The surface this binder covered on its target, a DUF814 domain-containing protein from Lentisphaerota, joined an N-terminal strand and its neighbouring loop to a largely hydrophobic helical stretch at the C-terminus. All structures and binding effects described here were computed, not measured.

Target sequence: MWVYPLPQGWMAYAGKTDADNDLLSCSFARKTDYWFHAHAVPGSHVILRGPENCAPDRMLLELAAGIAAWHSKARHSGSCNVDCTLAVNVSKPPGAPPGTVSLSRSRLLKVKPGLWVDSAAPELF

Starting minibinder, 85 residues: DDYESVIFDSKKTDIKDPEELLEYYLKILGKELLEAKLIDKSKTKNGKDSYLYAFKFKSKKGINKGLVSIADGQVVINYKNKPIN

Backbone model:
């Protein structure tokens, strides 16, 4: 899996394979983590995890969604819709193939595919 | 892919300074640290410090950029394989 440090002590975790995606969504994720996947296209499952008792702000949600879009078939689009929900709302239906899950209470975030490392500390780069 | 993520257990060294930890583990990866800037300092759930640096390193192909998180006995290095030059 890929691991992306984010501001404020947050971390994003992206699956490299269908097995990683199952691990992240079914075993690694905590109930309070956020889950992301590029809408209606093949792509990584992304887990956003932060400090205890902290909710992510809009910037953190958009950064994680951008990572999901980057690790998807929509990588080169100018804009991508990304499913976003709490990990507790993600389940593996009985008999589903690797990397396939069911969502409840999801919403769409519209973001540009990309990674925060490209914009962090512009004066240094 | 264009990015790499590497996780190290910082408890395997006596190094306490975050920039020294970054430099140490970059050398293990065969990379020379050029610059680092602290971009975020926060607290973990245990009240311990969490550091996030942006940094540049020298590779065989040029100068590369990355981010490092140092917290809870872990050093998490995320860097771009493509040089910035």
């Amino acid at each position: 899996m890929w691991v992306y440090p984010l501001p404020q002590g947050w971390m994003a975790y992206a699956g490299k394979t269908d097995a990683d995606n199952d691990l992240l969504s079914c075993s690694f994720a905590r109930k309070t983590d956020y889950w992301f996947h590029a809408h209606a296209v093949p792509g990584s499952h992304v887990i956003l995890r932060g400090p205890e008792n902290c909710a992510p702000d809009r910037m953190l949600l958009e950064l994680a969604a951008g990572i999901a879009a980057w690790h998807s078939k929509a990588r080169h689009s100018g804009s991508c819709n990304v499913d976003c929900t709490l990990a507790v709302n993600v389940s593996k239906p009985p008999g589903a193939p690797p990397g396939t899950v069911s969502l409840s209470r999801s919403r769409l975030l519209k973001v540009k595919p990309g990674l925060w490392v490209d914009s962090a500390a512009p004066e240094l780069f | 892919d264009d990015y790499e993520s590497v996780i190290f257990d910082s408890k395997k060294t006596d190094i306490k300074d975050p920039e020294e930890l970054l430099e140490y583990y970059l050398k293990i990866l065969g990379k020379e640290l050029l610059e680092a800037k602290l971009i975020d300092k926060s607290k973990t759930k245990n009240g311990k410090d969490s550091y996030l640096y942006a940094f540049k390193f020298k590779s065989k192909k040029g100068i590369n950029k990355g981010l490092v998180s140092i917290a809870d006995g872990q050093v998490v290095i995320n860097y771009k394989n493509k040089p910035i030059n």

Each design was compared with the parent sequence, meaning the best one up to that point. The first changed L to Y at position 52, in the binder's third strand, and was disfavored by the calculation. Leucine had rested against target P5 and W116, whereas tyrosine gave no reliable bound model, perhaps because its ring needed more room.

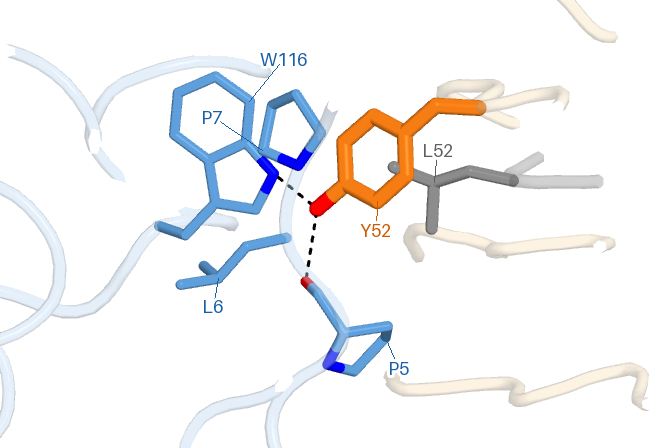
L to Y at position 52 near target P5 and W116, with the old side chain gray, the new one orange and target residues blue. The close-ups each come from a single predicted structure, whose polar contacts are dashed; a bond that most other predictions lack is treated as absent in the text.

Changing K to D at position 65, in the fourth strand, was expected to reduce affinity. Lysine had formed a salt bridge with target D118 and touched F125. The complex became uncertain with aspartate, which plausibly repelled D118.

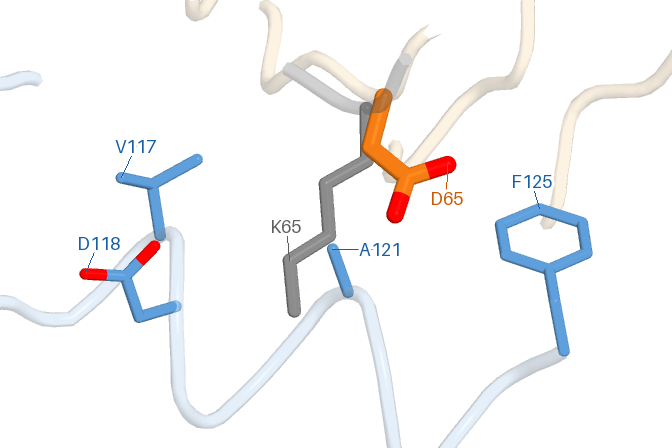
K to D at position 65, with target D118 and F125.

With D to A at position 1, predicted affinity was about unchanged, and the parent sequence stayed. Alanine gave up a salt bridge to target R75 and found no steady replacement, suggesting that this pairing at the loose end of the chain was worth little.

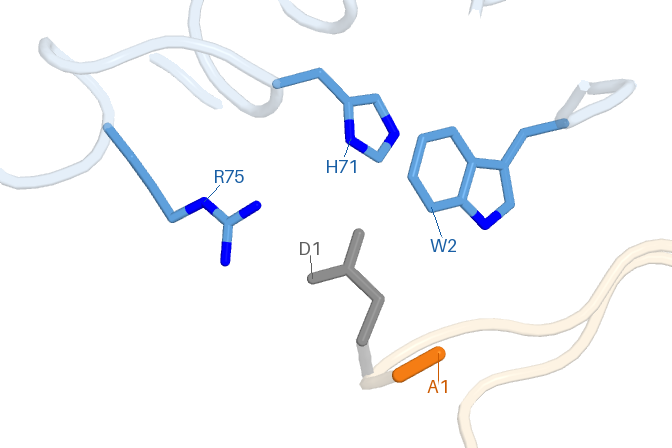
D to A at position 1, with target H71 and R75.

The next design combined I to V at position 39, in the second strand, with L to Q at position 52. The calculation was indifferent, and neither was kept. Residue 39 shifted from target W116 to A121, while glutamine still lay against W116 and traded the P5 contact for a hydrogen bond to the L6 backbone. In this pairing, a flexible polar side chain was tolerated at 52.

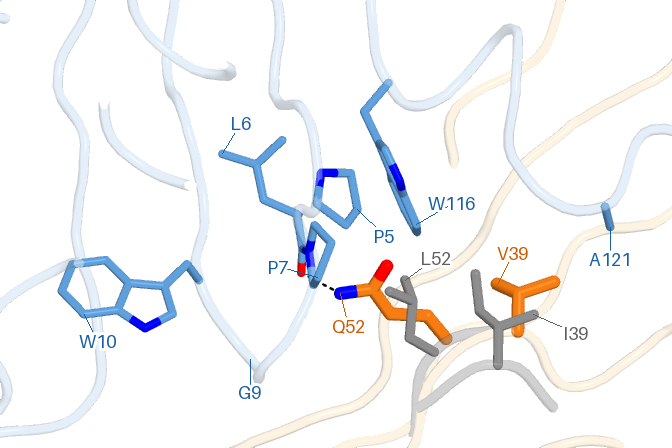
I to V at position 39 and L to Q at position 52, with target L6, W116 and A121.

When S to N at position 5 accompanied V to A at position 76, the modelled interaction got weaker. Serine, in the first strand, had touched target W2 and V3 and hydrogen-bonded to the V3 backbone; valine, in the fifth, had covered V3 and M11. No dependable arrangement emerged. Either crowding by asparagine or lost hydrophobic cover could have been responsible.

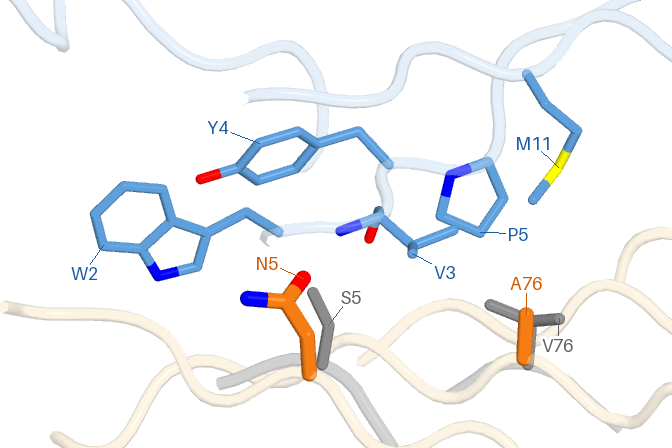
S to N at position 5 and V to A at position 76, with target W2, V3 and M11.

Changing K to R at position 65 was expected to enhance affinity, and this design became the parent sequence. In place of lysine's salt bridge to target D118, arginine hydrogen-bonded to the backbone of V117, D118 and A120 while staying against F125. Its guanidinium group can reach several carbonyls at once, which may explain the gain.

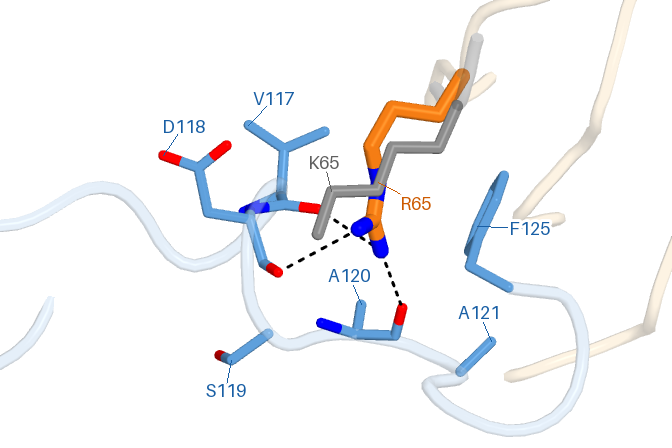
K to R at position 65, with target V117, D118, A120 and F125.

On this background, L to Y at position 52 was strongly disfavored by the calculation. Leucine had sat against target W116, and with the bulkier tyrosine the binder again could not be placed with confidence.

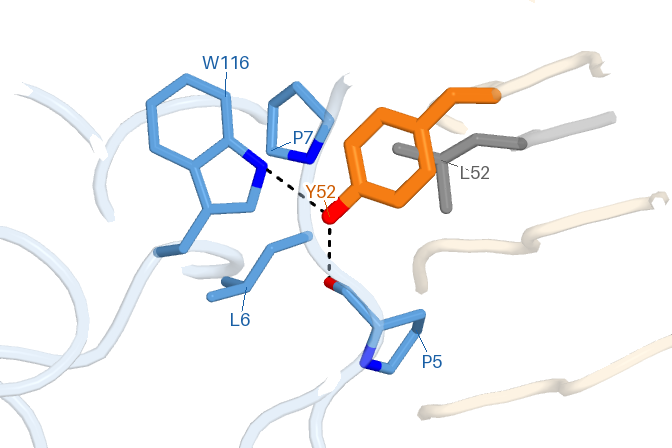
L to Y at position 52, with target P5 and W116.

For Y to F at position 3, in the N-terminal loop, the modelled interaction got much weaker. Tyrosine had lain against target L115, V117 and D118 and hydrogen-bonded to D118. Removing just its hydroxyl left the binding mode unresolved, suggesting that the ring needed its polar tip.

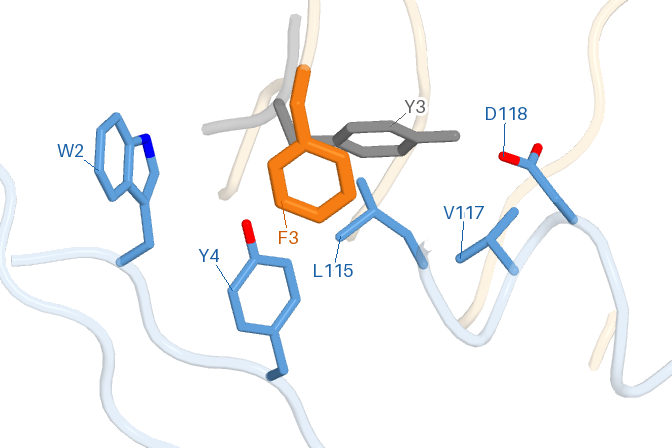
Y to F at position 3, with target L115, V117 and D118.

A design with N to F at position 78, in the fifth strand, was expected to reduce affinity. Asparagine had touched target Y4, and phenylalanine added P5 and V117. Elsewhere, though, binder I39 lost target W116 and binder K45 lost its salt bridge to target E52, so the ring may have gained local packing at the expense of the wider fit.

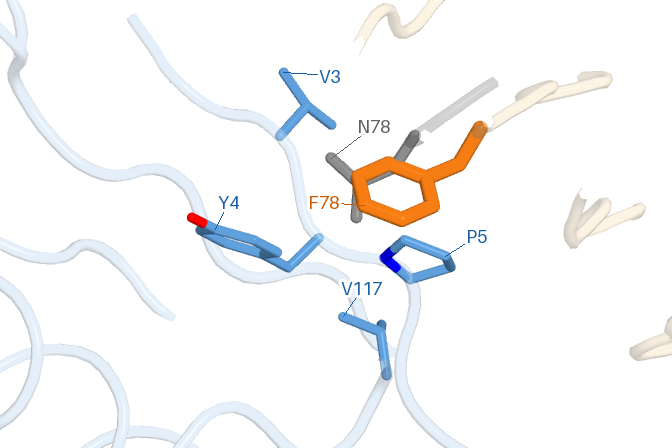
N to F at position 78, with target Y4, P5 and V117.

Changing R to M at position 65 weakened the modelled interaction. Methionine lay against target A121, P122 and F125 but could not supply arginine's backbone hydrogen bonds, and binder K37 lost its salt bridge to target E123. Hydrophobic contact alone was apparently a poor substitute.

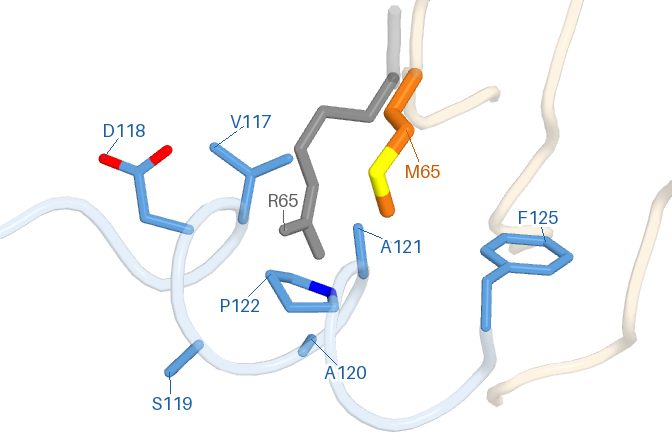
R to M at position 65, with target A121, P122 and F125.

The calculation disfavored F to L at position 55, in the third strand. Phenylalanine had only grazed target L124 and F125, yet leucine yielded no trustworthy complex. The contacts did not explain this; the ring may have supported the binder's own fold.

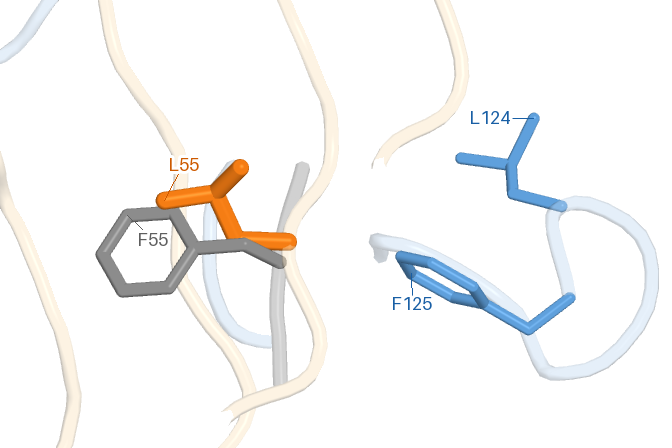
F to L at position 55, with target L124 and F125.

Together, K to D at position 37 and S to E at position 69 were expected to reduce affinity sharply. Lysine, in the second strand, had paired with target E123 and touched L124; serine, in the fourth, had sat against P5. The variant had no convincing placement. Charge repulsion at E123 and a larger, charged group beside P5 were both plausible causes, but could not be separated.

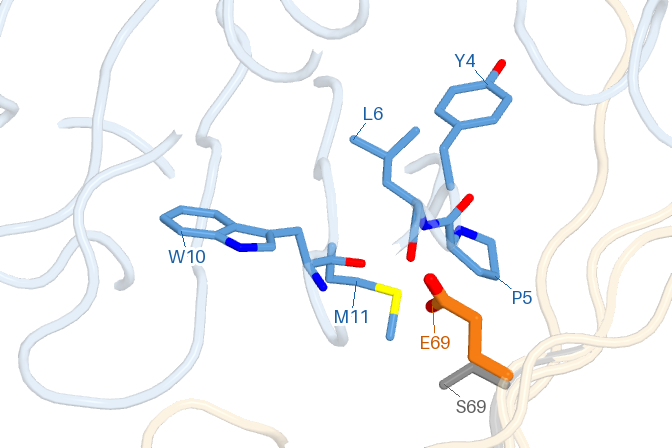
S to E at position 69, with the variant laid onto the earlier design's pose, near target Y4, P5 and L6.

With K to Y at position 56, in the third strand, the modelled interaction got weaker. Lysine had hydrogen-bonded to the backbone of target L124 and touched F125. Tyrosine leaned on both without that bond, and the salt bridge from binder K37 to target E123 disappeared. The polar links probably mattered more than the added packing.

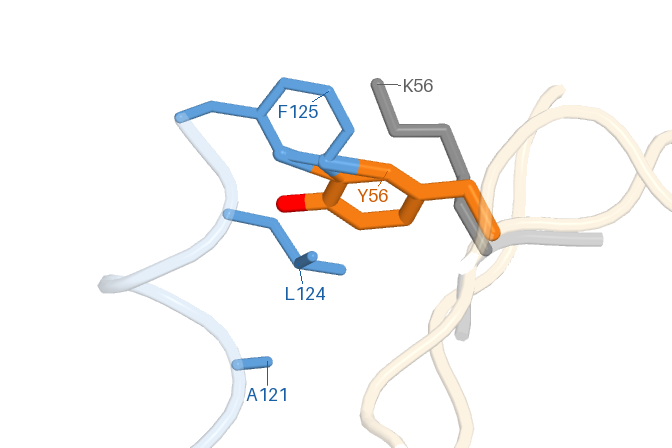
K to Y at position 56, with target L124 and F125.

Combining E to I at position 35, in the second strand, with N to F at position 78 was favored by the calculation, and both changes were carried forward. Isoleucine, like glutamate before it, met target L124, but offered a better chemical match to that leucine. Phenylalanine extended the contact at 78 from target Y4 to W2, P5 and V117. Since it had been disfavored alone on the same parent sequence, isoleucine appeared to tip the balance, although it was never tried by itself.

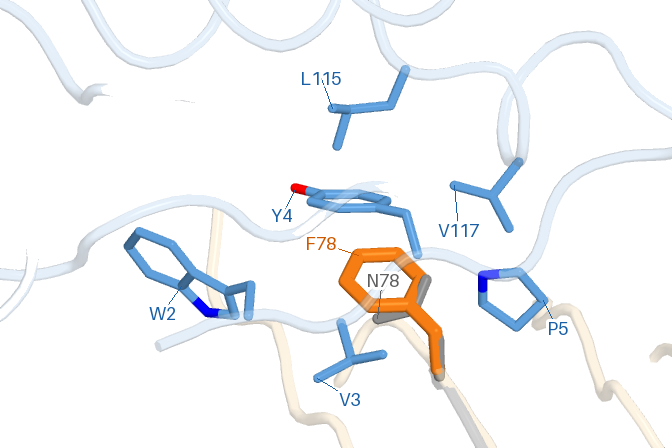
N to F at position 78, with target W2, Y4, P5 and V117.

Changing F to I at position 78 strengthened the modelled interaction and gave a new parent sequence. Isoleucine let go of target W2 and Y4 but held P5 and V117. Binder Y3 also recovered its V117 contact and D118 hydrogen bond, both absent in the preceding design. A compact hydrophobic side chain seemed to leave that tyrosine more room.

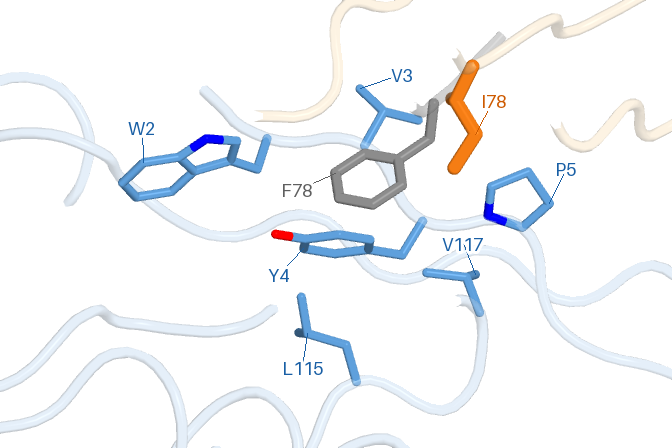
F to I at position 78, with target W2, Y4, P5 and V117.

Here, L to Y at position 52 was expected to reduce affinity greatly. Tyrosine kept leucine's contact with target W116, touched P5 and L6, and hydrogen-bonded to the P5 backbone. These additions did not explain the loss, though strain from accommodating the ring would fit all the results at this position.

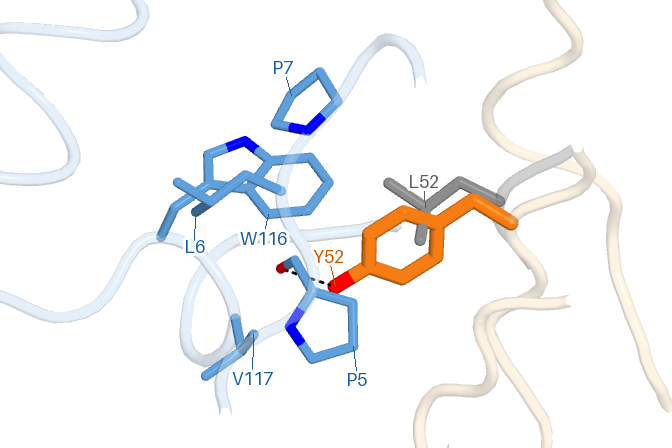
L to Y at position 52, with target P5, L6 and W116.

The change of R to D at position 65 was disfavored by the calculation. In this parent sequence, arginine's steady contact was with target F125, while aspartate scarcely reached A121. A short, negative side chain again looked ill-suited to the neighbourhood of D118.

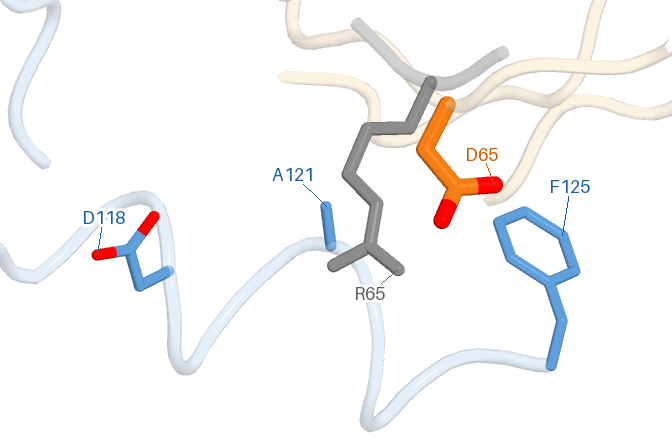
R to D at position 65, with target D118, A121 and F125.

For D to N at position 40, in the second strand, the modelled interaction stayed about the same, and the change was not kept. Both residues touched target P7 and hydrogen-bonded to the Q8 backbone, so the charge seemed dispensable.

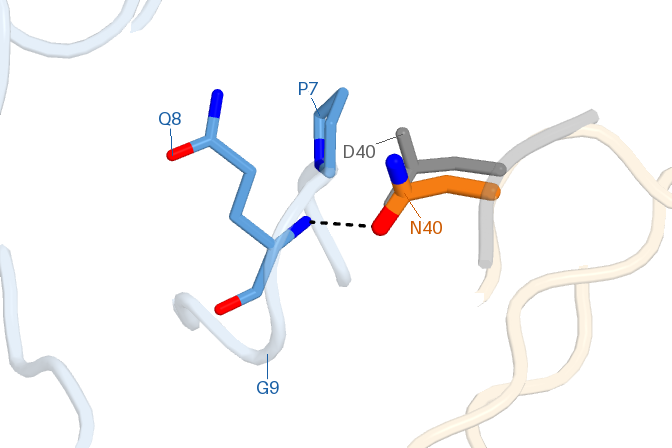
D to N at position 40, with target P7 and Q8.

Changing D to N at position 72, in the loop between the fourth and fifth strands, was expected to enhance affinity and was kept. Aspartate had no lasting target contact, whereas asparagine hydrogen-bonded to the backbone of target G9. An amide can donate a hydrogen bond to a carbonyl, which a carboxylate cannot, and that probably helped.

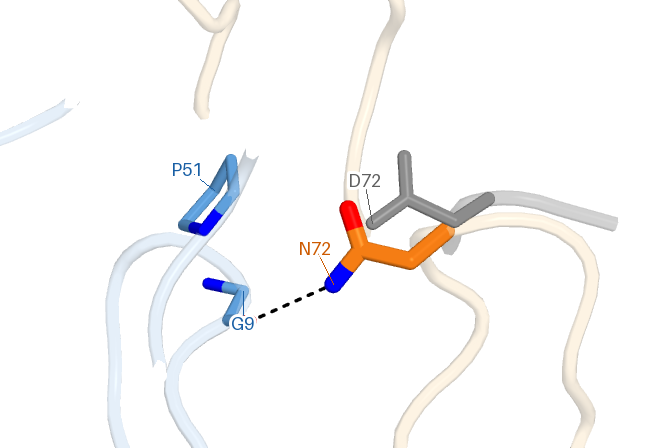
D to N at position 72, with target G9 and P51.

That design was the best overall, with a confidently modelled interface, and the calculation favored it far above the start. It carried I35, R65, N72 and I78.

Final sequence: DDYESVIFDSKKTDIKDPEELLEYYLKILGKELLIAKLIDKSKTKNGKDSYLYAFKFKSKKGINRGLVSIANGQVVIIYKNKPIN

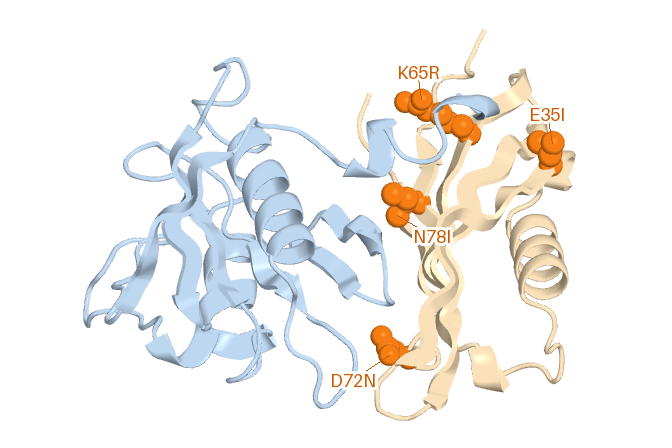
The whole final complex, with the target pale blue, the binder pale orange and side chains that differ from the start as orange spheres.

Overall, the predictions favored moderately sized hydrophobic side chains on this target's nonpolar surface: binder I78 against target P5 and V117, L52 against W116 and, with less direct evidence, I35 against L124. Binder I39, L67 and V76 extended that packing. Around it, they favored tyrosine at 3 and arginine at 65 near target D118, lysine at 56 by the L124 backbone, and asparagine at 72 by G9. Binder K37 and K80 retained salt bridges to target E123 and D118, while position 40 accepted either aspartate or asparagine.

The predictions argued against tyrosine at 52 or 56, aspartate or methionine at 65, removing the hydroxyl at 3, and shrinking F55 to leucine. They also disfavored the paired changes at 5 and 76 and the paired acidic residues at 37 and 69. Aromatic rings that added contacts were often disfavored, so the better guide was whether a side chain fitted while preserving the polar links around it.